The surface this nanobody covers is a mostly helical patch of MiaA, a bacterial tRNA dimethylallyltransferase, where aromatic side chains lie among arginines and glutamines. All structures and outcomes here are computed predictions, with no experimental check.

Target sequence: MNALVFGIKWERPVLRERITLRLKQRLDQGLIEEVERLHQEGVSWASLHFYGLEYRFIAAHLQGELNKNDMYQKLNSAIHTFAKQQEKWFRRMERKGVDIHWLDGEGDVLDQARSYL

Starting nanobody: DVQLVESGGGSVQAGGSLRLSCAASGRTFSINNMAWFRQAPGKEREFVVAISWNGGSTSYADSVKGRFTISVDNAKDTVYLQMNSLKPEDTAVYYCAALRFYLDGLGGTIYWGLGTQVTVSS

A model of the two together, with the target as the first chain:
Amino acid sequence: MNALVFGIKWERPVLRERITLRLKQRLDQGLIEEVERLHQEGVSWASLHFYGLEYRFIAAHLQGELNKNDMYQKLNSAIHTFAKQQEKWFRRMERKGVDIHWLDGEGDVLDQARSYL
Amino acid sequence: DVQLVESGGGSVQAGGSLRLSCAASGRTFSINNMAWFRQAPGKEREFVVAISWNGGSTSYADSVKGRFTISVDNAKDTVYLQMNSLKPEDTAVYYCAALRFYLDGLGGTIYWGLGTQVTVSS
């Protein structure tokens, strides 16, 4: 009896676009100011390194270590690398015989998952 | 869905060493960062050190720089904290923490271990 495991599959170019768009949206919505406020409220630069991938690079920017463009490029690259690591993990599970039900990320993921129940 | 189990705590004399371990299990593929925090009696929990899951980036609190070293063994899903030149002020419960990213890589959930006691006698 196999555990039911779902993976979300995106075409690689579509995934890259969605990651980049979401990052731009968060930056437009005041993500840098949020990190600045957290530090002003007592969160050390060192601890921000733990709390989030975005917090690490934005903290480096606020400390003058990265300009805004370099911060954006490094953060965007890091998120893409994380997404690739997720895909590798699912492929390793498949090689070990775990049955993965791949869901199309372009469609309604919940409806697709329900069709397997 | 991520579980963290700390080990390696105990009592040592000042100047001594201890090595803490934190074994992660469950859906570890999404872990982005690992950290150690500590809490002494009557004090707030404080940050000690963090490391990226791939081992490429570390960040230390000033109070432990040069004495503590964090490392990760991804084959065992385990993070280590080597604590050297221990001082009585290092006495605390040490907690392992993991940040698990959401599927889009932005934002996440923090998972905490139950903690392990470190006691340093003068």

Numbering runs sequentially along each chain, without an antibody scheme, and residues belong to the nanobody unless marked as the target's. Each variant is made from the baseline, the best design so far, and compared with it.

We begin with Ala97 to Glu in CDR3, where the alanine rests against target Phe50. This variant is predicted to perform far worse than the baseline. No reliable pose emerges, probably because a larger, charged side chain fits poorly against that ring.

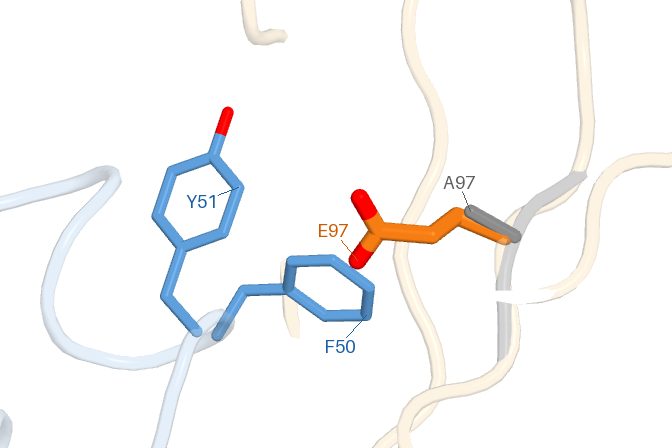
Ala97 to Glu beside target Phe50 and Tyr51, with the old side chain gray, the new one orange and target residues blue. Each close-up shows one of several predicted models, with close polar atoms joined by dashes; the text goes by what most predictions agree on, which may be fewer bonds.

Gly105 to Thr changes a CDR3 residue that only grazes target Ile79 and Phe82. The variant is a stronger predicted binder and becomes the baseline. Its backbone hydrogen-bonds to target Arg22, while Asp104 loses its salt bridge to that arginine. Asn32, Phe37 and Leu99 gain packing on target Leu53, Tyr51 and Gly52 respectively, so replacing a flexible glycine may settle the loop.

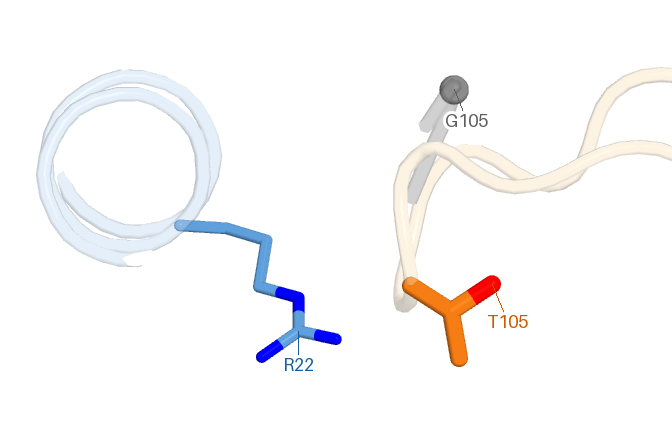
Gly105 to Thr beside target Arg22.

Next is Leu99 to Lys, where the CDR3 leucine lies against target Phe50, Tyr51 and Gly52. In the model, this binder underperforms the baseline. Lysine keeps the aromatic contacts but loses target Gly52, and the Thr105 hydrogen bond goes too. Branched leucine seems to fit this pose better.

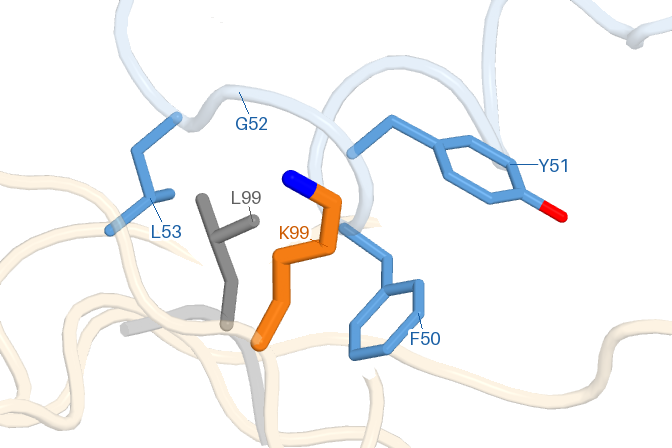
Leu99 to Lys beside target Phe50, Tyr51, Gly52 and Leu53.

Thr28 to Ser, Phe29 to Ile and Thr105 to Lys come together. In CDR1, Thr28 hydrogen-bonds to target Trp89 and Phe29 packs against target Gln86, Trp89 and Phe90, while Thr105 bonds to target Arg22. Should these be adopted, the target is expected to be held far more weakly. No dependable pose remains. Losing the ring or putting lysine near arginine could each be responsible.

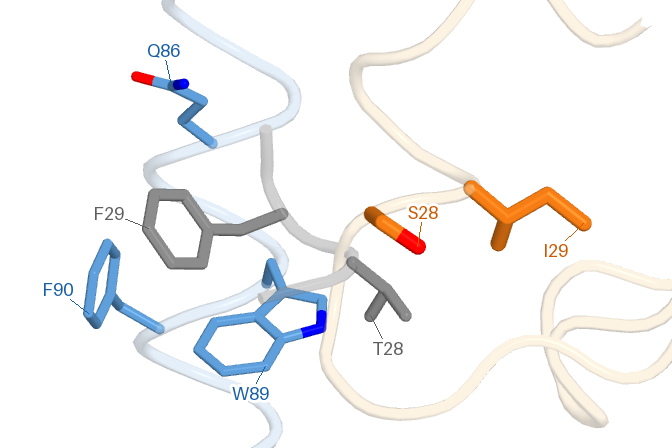
Thr28 to Ser and Phe29 to Ile beside target Gln86, Trp89 and Phe90.

Another variant combines Phe29 to Thr, Ile31 to Thr and Phe101 to His. Besides the Phe29 contacts, this involves Ile31 brushing target Phe82 and Phe101 pressing on target Leu53 and Phe82. Computed binding comes out far weaker, with no settled pose. All three add polarity opposite a greasy surface, a plausible shared cause.

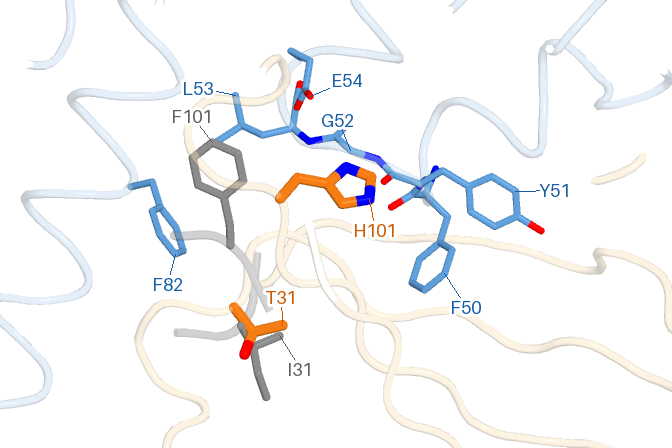
Ile31 to Thr and Phe101 to His near target Phe50, Leu53 and Phe82.

Leu103 to Arg alters a CDR3 residue nestled against target Phe82 and Ala83. It makes predicted binding far weaker and leaves the placement uncertain. That nonpolar spot probably accommodates a charge poorly.

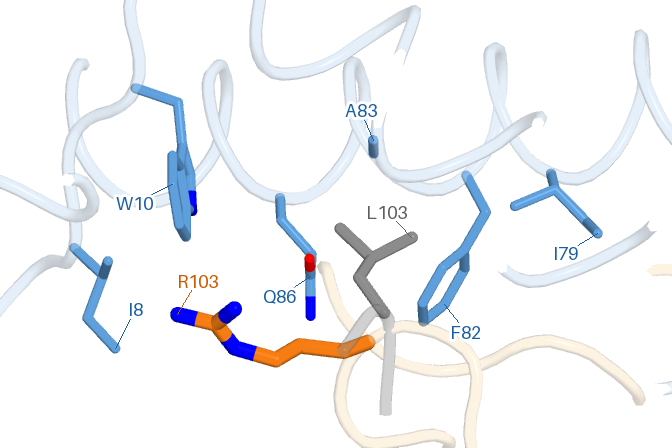
Leu103 to Arg near target Ile79, Phe82, Ala83 and Gln86.

Leu99 to Asn, Phe101 to His and Ile110 to Thr change CDR3 side chains that together cover target Phe50 through Leu53 and Phe82. Against the target, the variant is predicted to perform far worse. Asn99 loses target Gly52, His101 only skims target Glu54 and Phe82, and Thr110 loses target Tyr51. Thinner hydrophobic cover is the likely explanation, though no single replacement can be blamed.

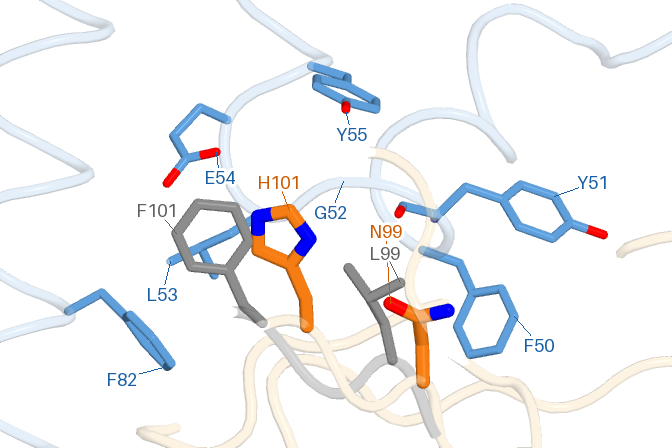
Leu99 to Asn and Phe101 to His near target Phe50, Tyr51, Leu53 and Phe82.

In CDR2, Asn54 to Tyr replaces a residue that hardly reaches target Gln85. The result is a stronger binder in the model, and the new baseline. Tyrosine packs against target Phe82 and Gln85, and Leu106 gains contact with target Arg26. The ring apparently covers surface that asparagine is too short to use.

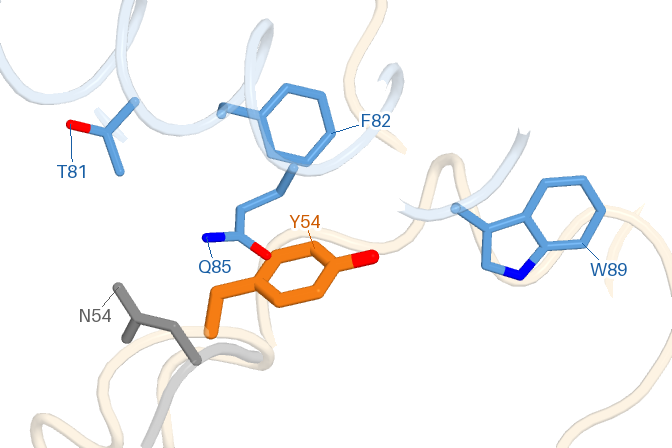
Asn54 to Tyr near target Thr81, Phe82, Gln85 and Trp89.

Leu103 to Arg is assessed on this baseline, where the leucine still sits against target Phe82 and Ala83. The binder is predicted to underperform by a wide margin. No trustworthy pose appears, consistent with the same mismatch of charge and surface.

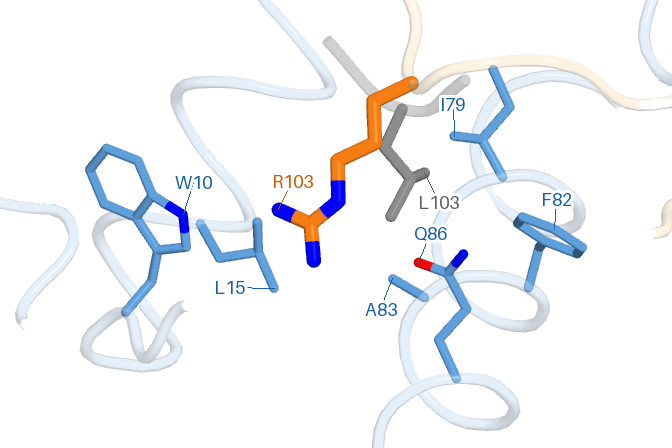
Leu103 to Arg near target Trp10, Leu15, Phe82 and Ala83.

Leu99 to Lys also returns, with the leucine still on target Phe50, Tyr51 and Gly52. Should it be adopted, the predicted hold is weaker. Lysine stays on target Phe50 and hydrogen-bonds to the backbone of target Tyr51, which here seems not to repay the lost packing.

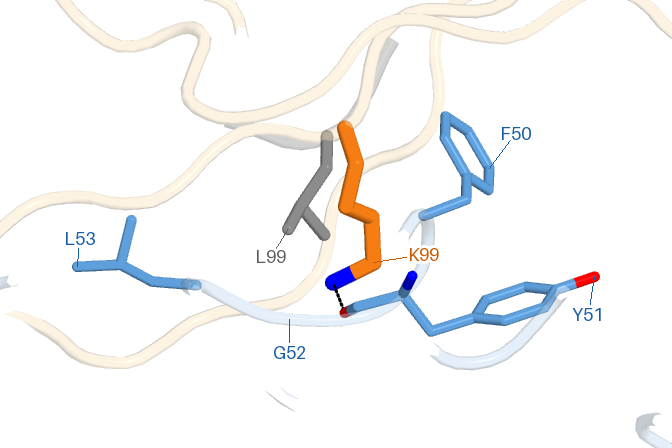
Leu99 to Lys beside target Phe50, Tyr51, Gly52 and Leu53.

Leu99 to Lys is then joined by Tyr102 to Glu and Leu103 to Arg. The leucines have the contacts just described, and Tyr102 has no lasting ones. With these, modelled binding comes out weaker. Lys99 again bonds to the target Tyr51 backbone, and Glu102 finds no partner. Arg103 makes a backbone hydrogen bond to target Arg22, but the nearby positive charges may repel.

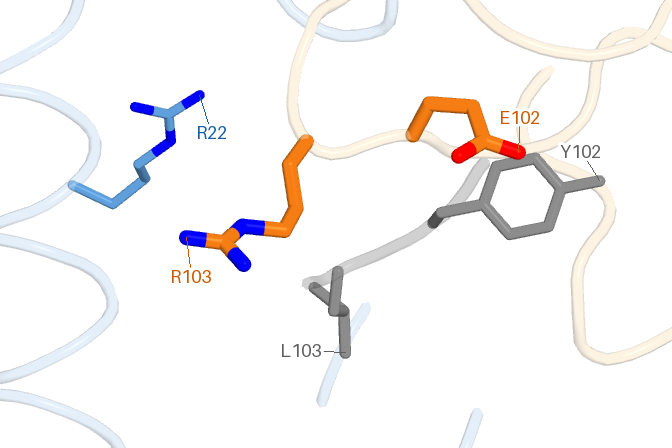
Tyr102 to Glu and Leu103 to Arg with target Arg22.

Ala35 to Trp, Ser59 to His and Ile110 to Met form the next variant. Ala35 touches target Phe50, Ser59 touches target His49 and bonds to the target Ala46 backbone, and Ile110 meets target Phe50 and Tyr51. The set makes predicted binding far weaker, without a credible pose. Crowding around target Phe50 is one possible cause.

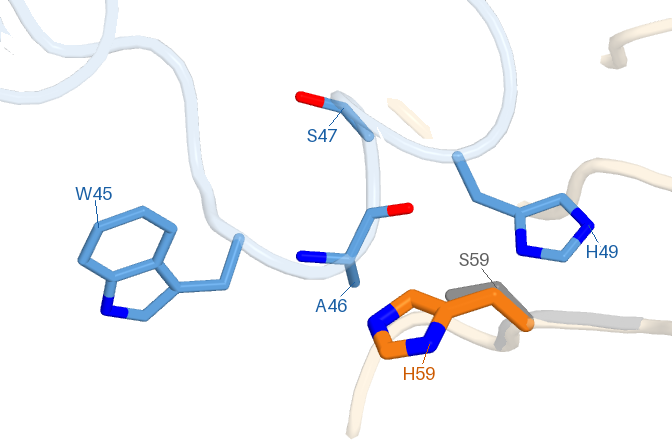
Ser59 to His beside target Trp45, Ala46, Ser47 and His49.

Consider Ser57 to Gln, Ala97 to Leu and Leu106 to Phe. Ser57 has a backbone hydrogen bond to target His49, Ala97 meets target Phe50, and Leu106 lies against target Arg22, Leu23, Arg26 and Ile79. This variant performs far worse in the prediction and cannot be placed reliably. Each replacement adds bulk at an existing contact, so space may be the problem.

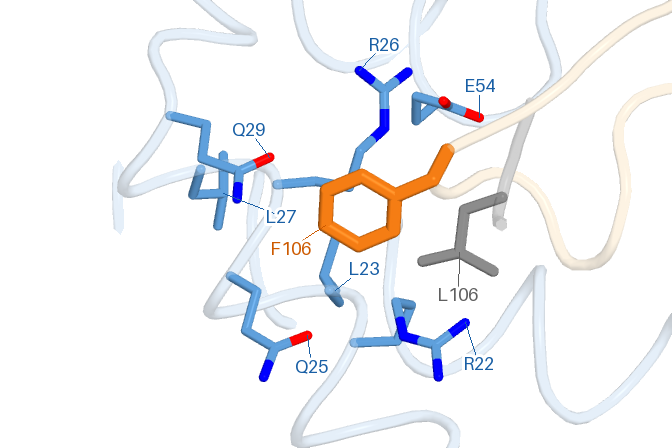
Leu106 to Phe near target Arg22, Leu23, Arg26 and Glu54.

Ala98 to Leu enlarges a CDR3 residue in faint contact with target Phe50. The variant is a far weaker predicted binder, with no convincing pose. So light a contact does not explain the loss.

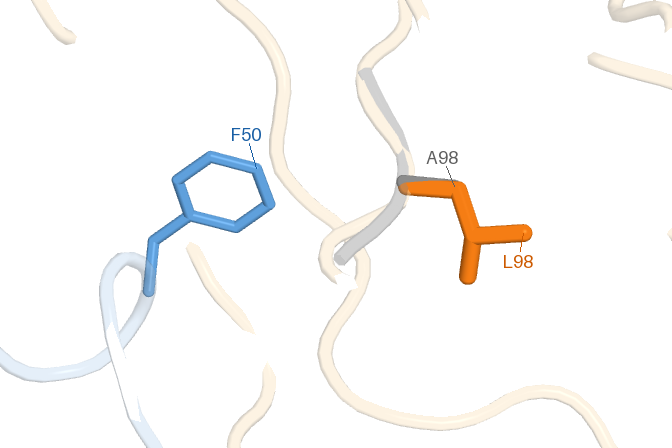
Ala98 to Leu beside target Phe50.

Leu103 to Tyr, Thr105 to Asp and Ile110 to Glu are assessed together. Leu103 contacts target Phe82 and Ala83, Thr105 now only grazes target Arg22 and Arg26, and Ile110 covers target Phe50 and Tyr51. The binder is computed to underperform the baseline. Asp105 forms a salt bridge with target Arg22, but Tyr103 trades target Phe82 for target Leu15 and Ile19, and Glu110 loses target Tyr51. The lost aromatic contacts may outweigh the gains.

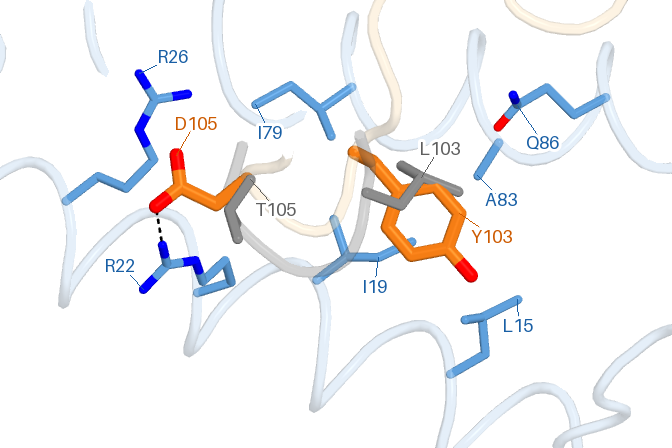
Leu103 to Tyr and Thr105 to Asp near target Leu15, Ile19, Arg22 and Ala83.

Now take Ala98 to Leu, Leu99 to Lys and Tyr102 to Glu. Ala98 brushes target Phe50, Leu99 packs against target Phe50, Tyr51 and Gly52, and Tyr102 has no steady partner. With all three adopted, the target is expected to be held more tightly, and this becomes the baseline.

The pose shifts. Leu98 still hardly touches the target, Lys99 packs on both target rings and bonds to the target Tyr51 backbone, and Glu102 makes a backbone hydrogen bond to target Gln86. Ile31 gains packing on target Phe82, Gln85 and Gln86, while Asn32 loses its hold on target Leu53 and Phe82. Leu98 and Lys99 each do badly alone, so the gain presumably depends on the combination and its new geometry.

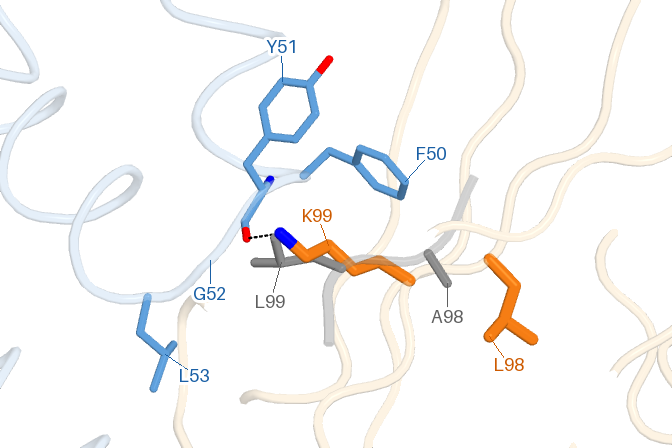
Ala98 to Leu and Leu99 to Lys beside target Phe50, Tyr51, Gly52 and Leu53.

Thr58 to Leu changes a CDR2 residue that just brushes target His49. Predicted binding comes out far weaker. Leucine touches no more than threonine, but Ser52 loses its bond to target Arg56, and Tyr54 and Lys99 lose packing on target Leu53 and Tyr51 respectively. The effect looks indirect, perhaps through the shape of CDR2.

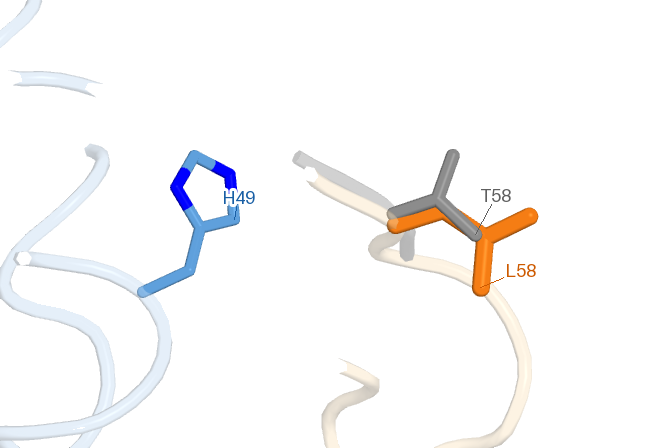
Thr58 to Leu beside target His49.

Tyr54 to His replaces a residue that now packs against target Leu53, Phe57, Ala78 and Thr81, with a backbone hydrogen bond to target Arg56. It makes modelled binding far weaker. Histidine only skims target Gln85, and neighbouring Ser52 and Trp53 lose contacts too. Like asparagine, it is probably too small and polar for this site.

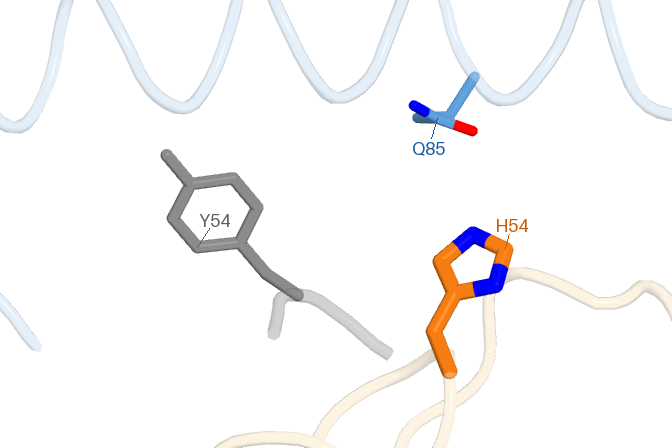
Tyr54 to His with target Gln85.

The best design overall carries Asn54 to Tyr, Ala98 to Leu, Leu99 to Lys, Tyr102 to Glu and Gly105 to Thr. It is predicted to bind far better than the start, with a confidently modelled interface.

Final nanobody: DVQLVESGGGSVQAGGSLRLSCAASGRTFSINNMAWFRQAPGKEREFVVAISWYGGSTSYADSVKGRFTISVDNAKDTVYLQMNSLKPEDTAVYYCALKRFELDTLGGTIYWGLGTQVTVSS

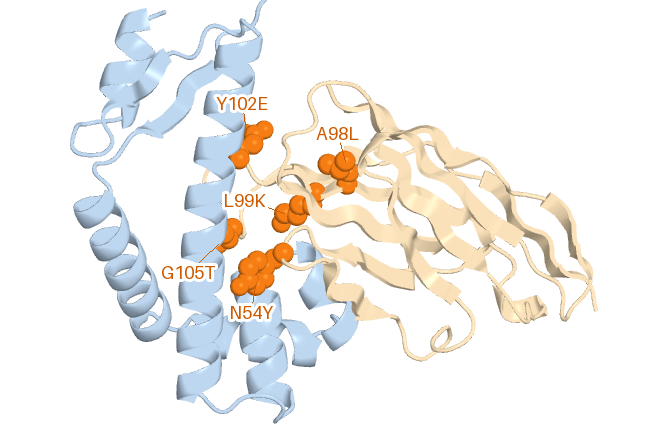
The final complex, with the target pale blue, the nanobody pale orange and side chains that differ from the start as orange spheres.

The predictions favor a close, largely nonpolar fit around target Phe50 and Tyr51, with small residues at nanobody positions 35 and 97 and a hydrophobic one at 110. They favor a large aromatic at 54, beside Trp53, to cover target Leu53, Phe57 and Thr81. Phe29 meets target Trp89 and Phe90, and Ile31 and Phe101 meet target Phe82, although these three are only ever replaced in groups. Serines 52, 57 and 59 supply hydrogen bonds to target Arg56, His49 and Ala46.

In CDR3, threonine is favored over glycine at 105, and Lys99 is favored only in company with Leu98 and Glu102. The things to avoid are charge at 97, arginine at 103, leucine at 58, and sets of replacements that crowd or add polarity to the hydrophobic contacts. A new salt bridge or hydrogen bond does not reliably make up for lost packing on this surface.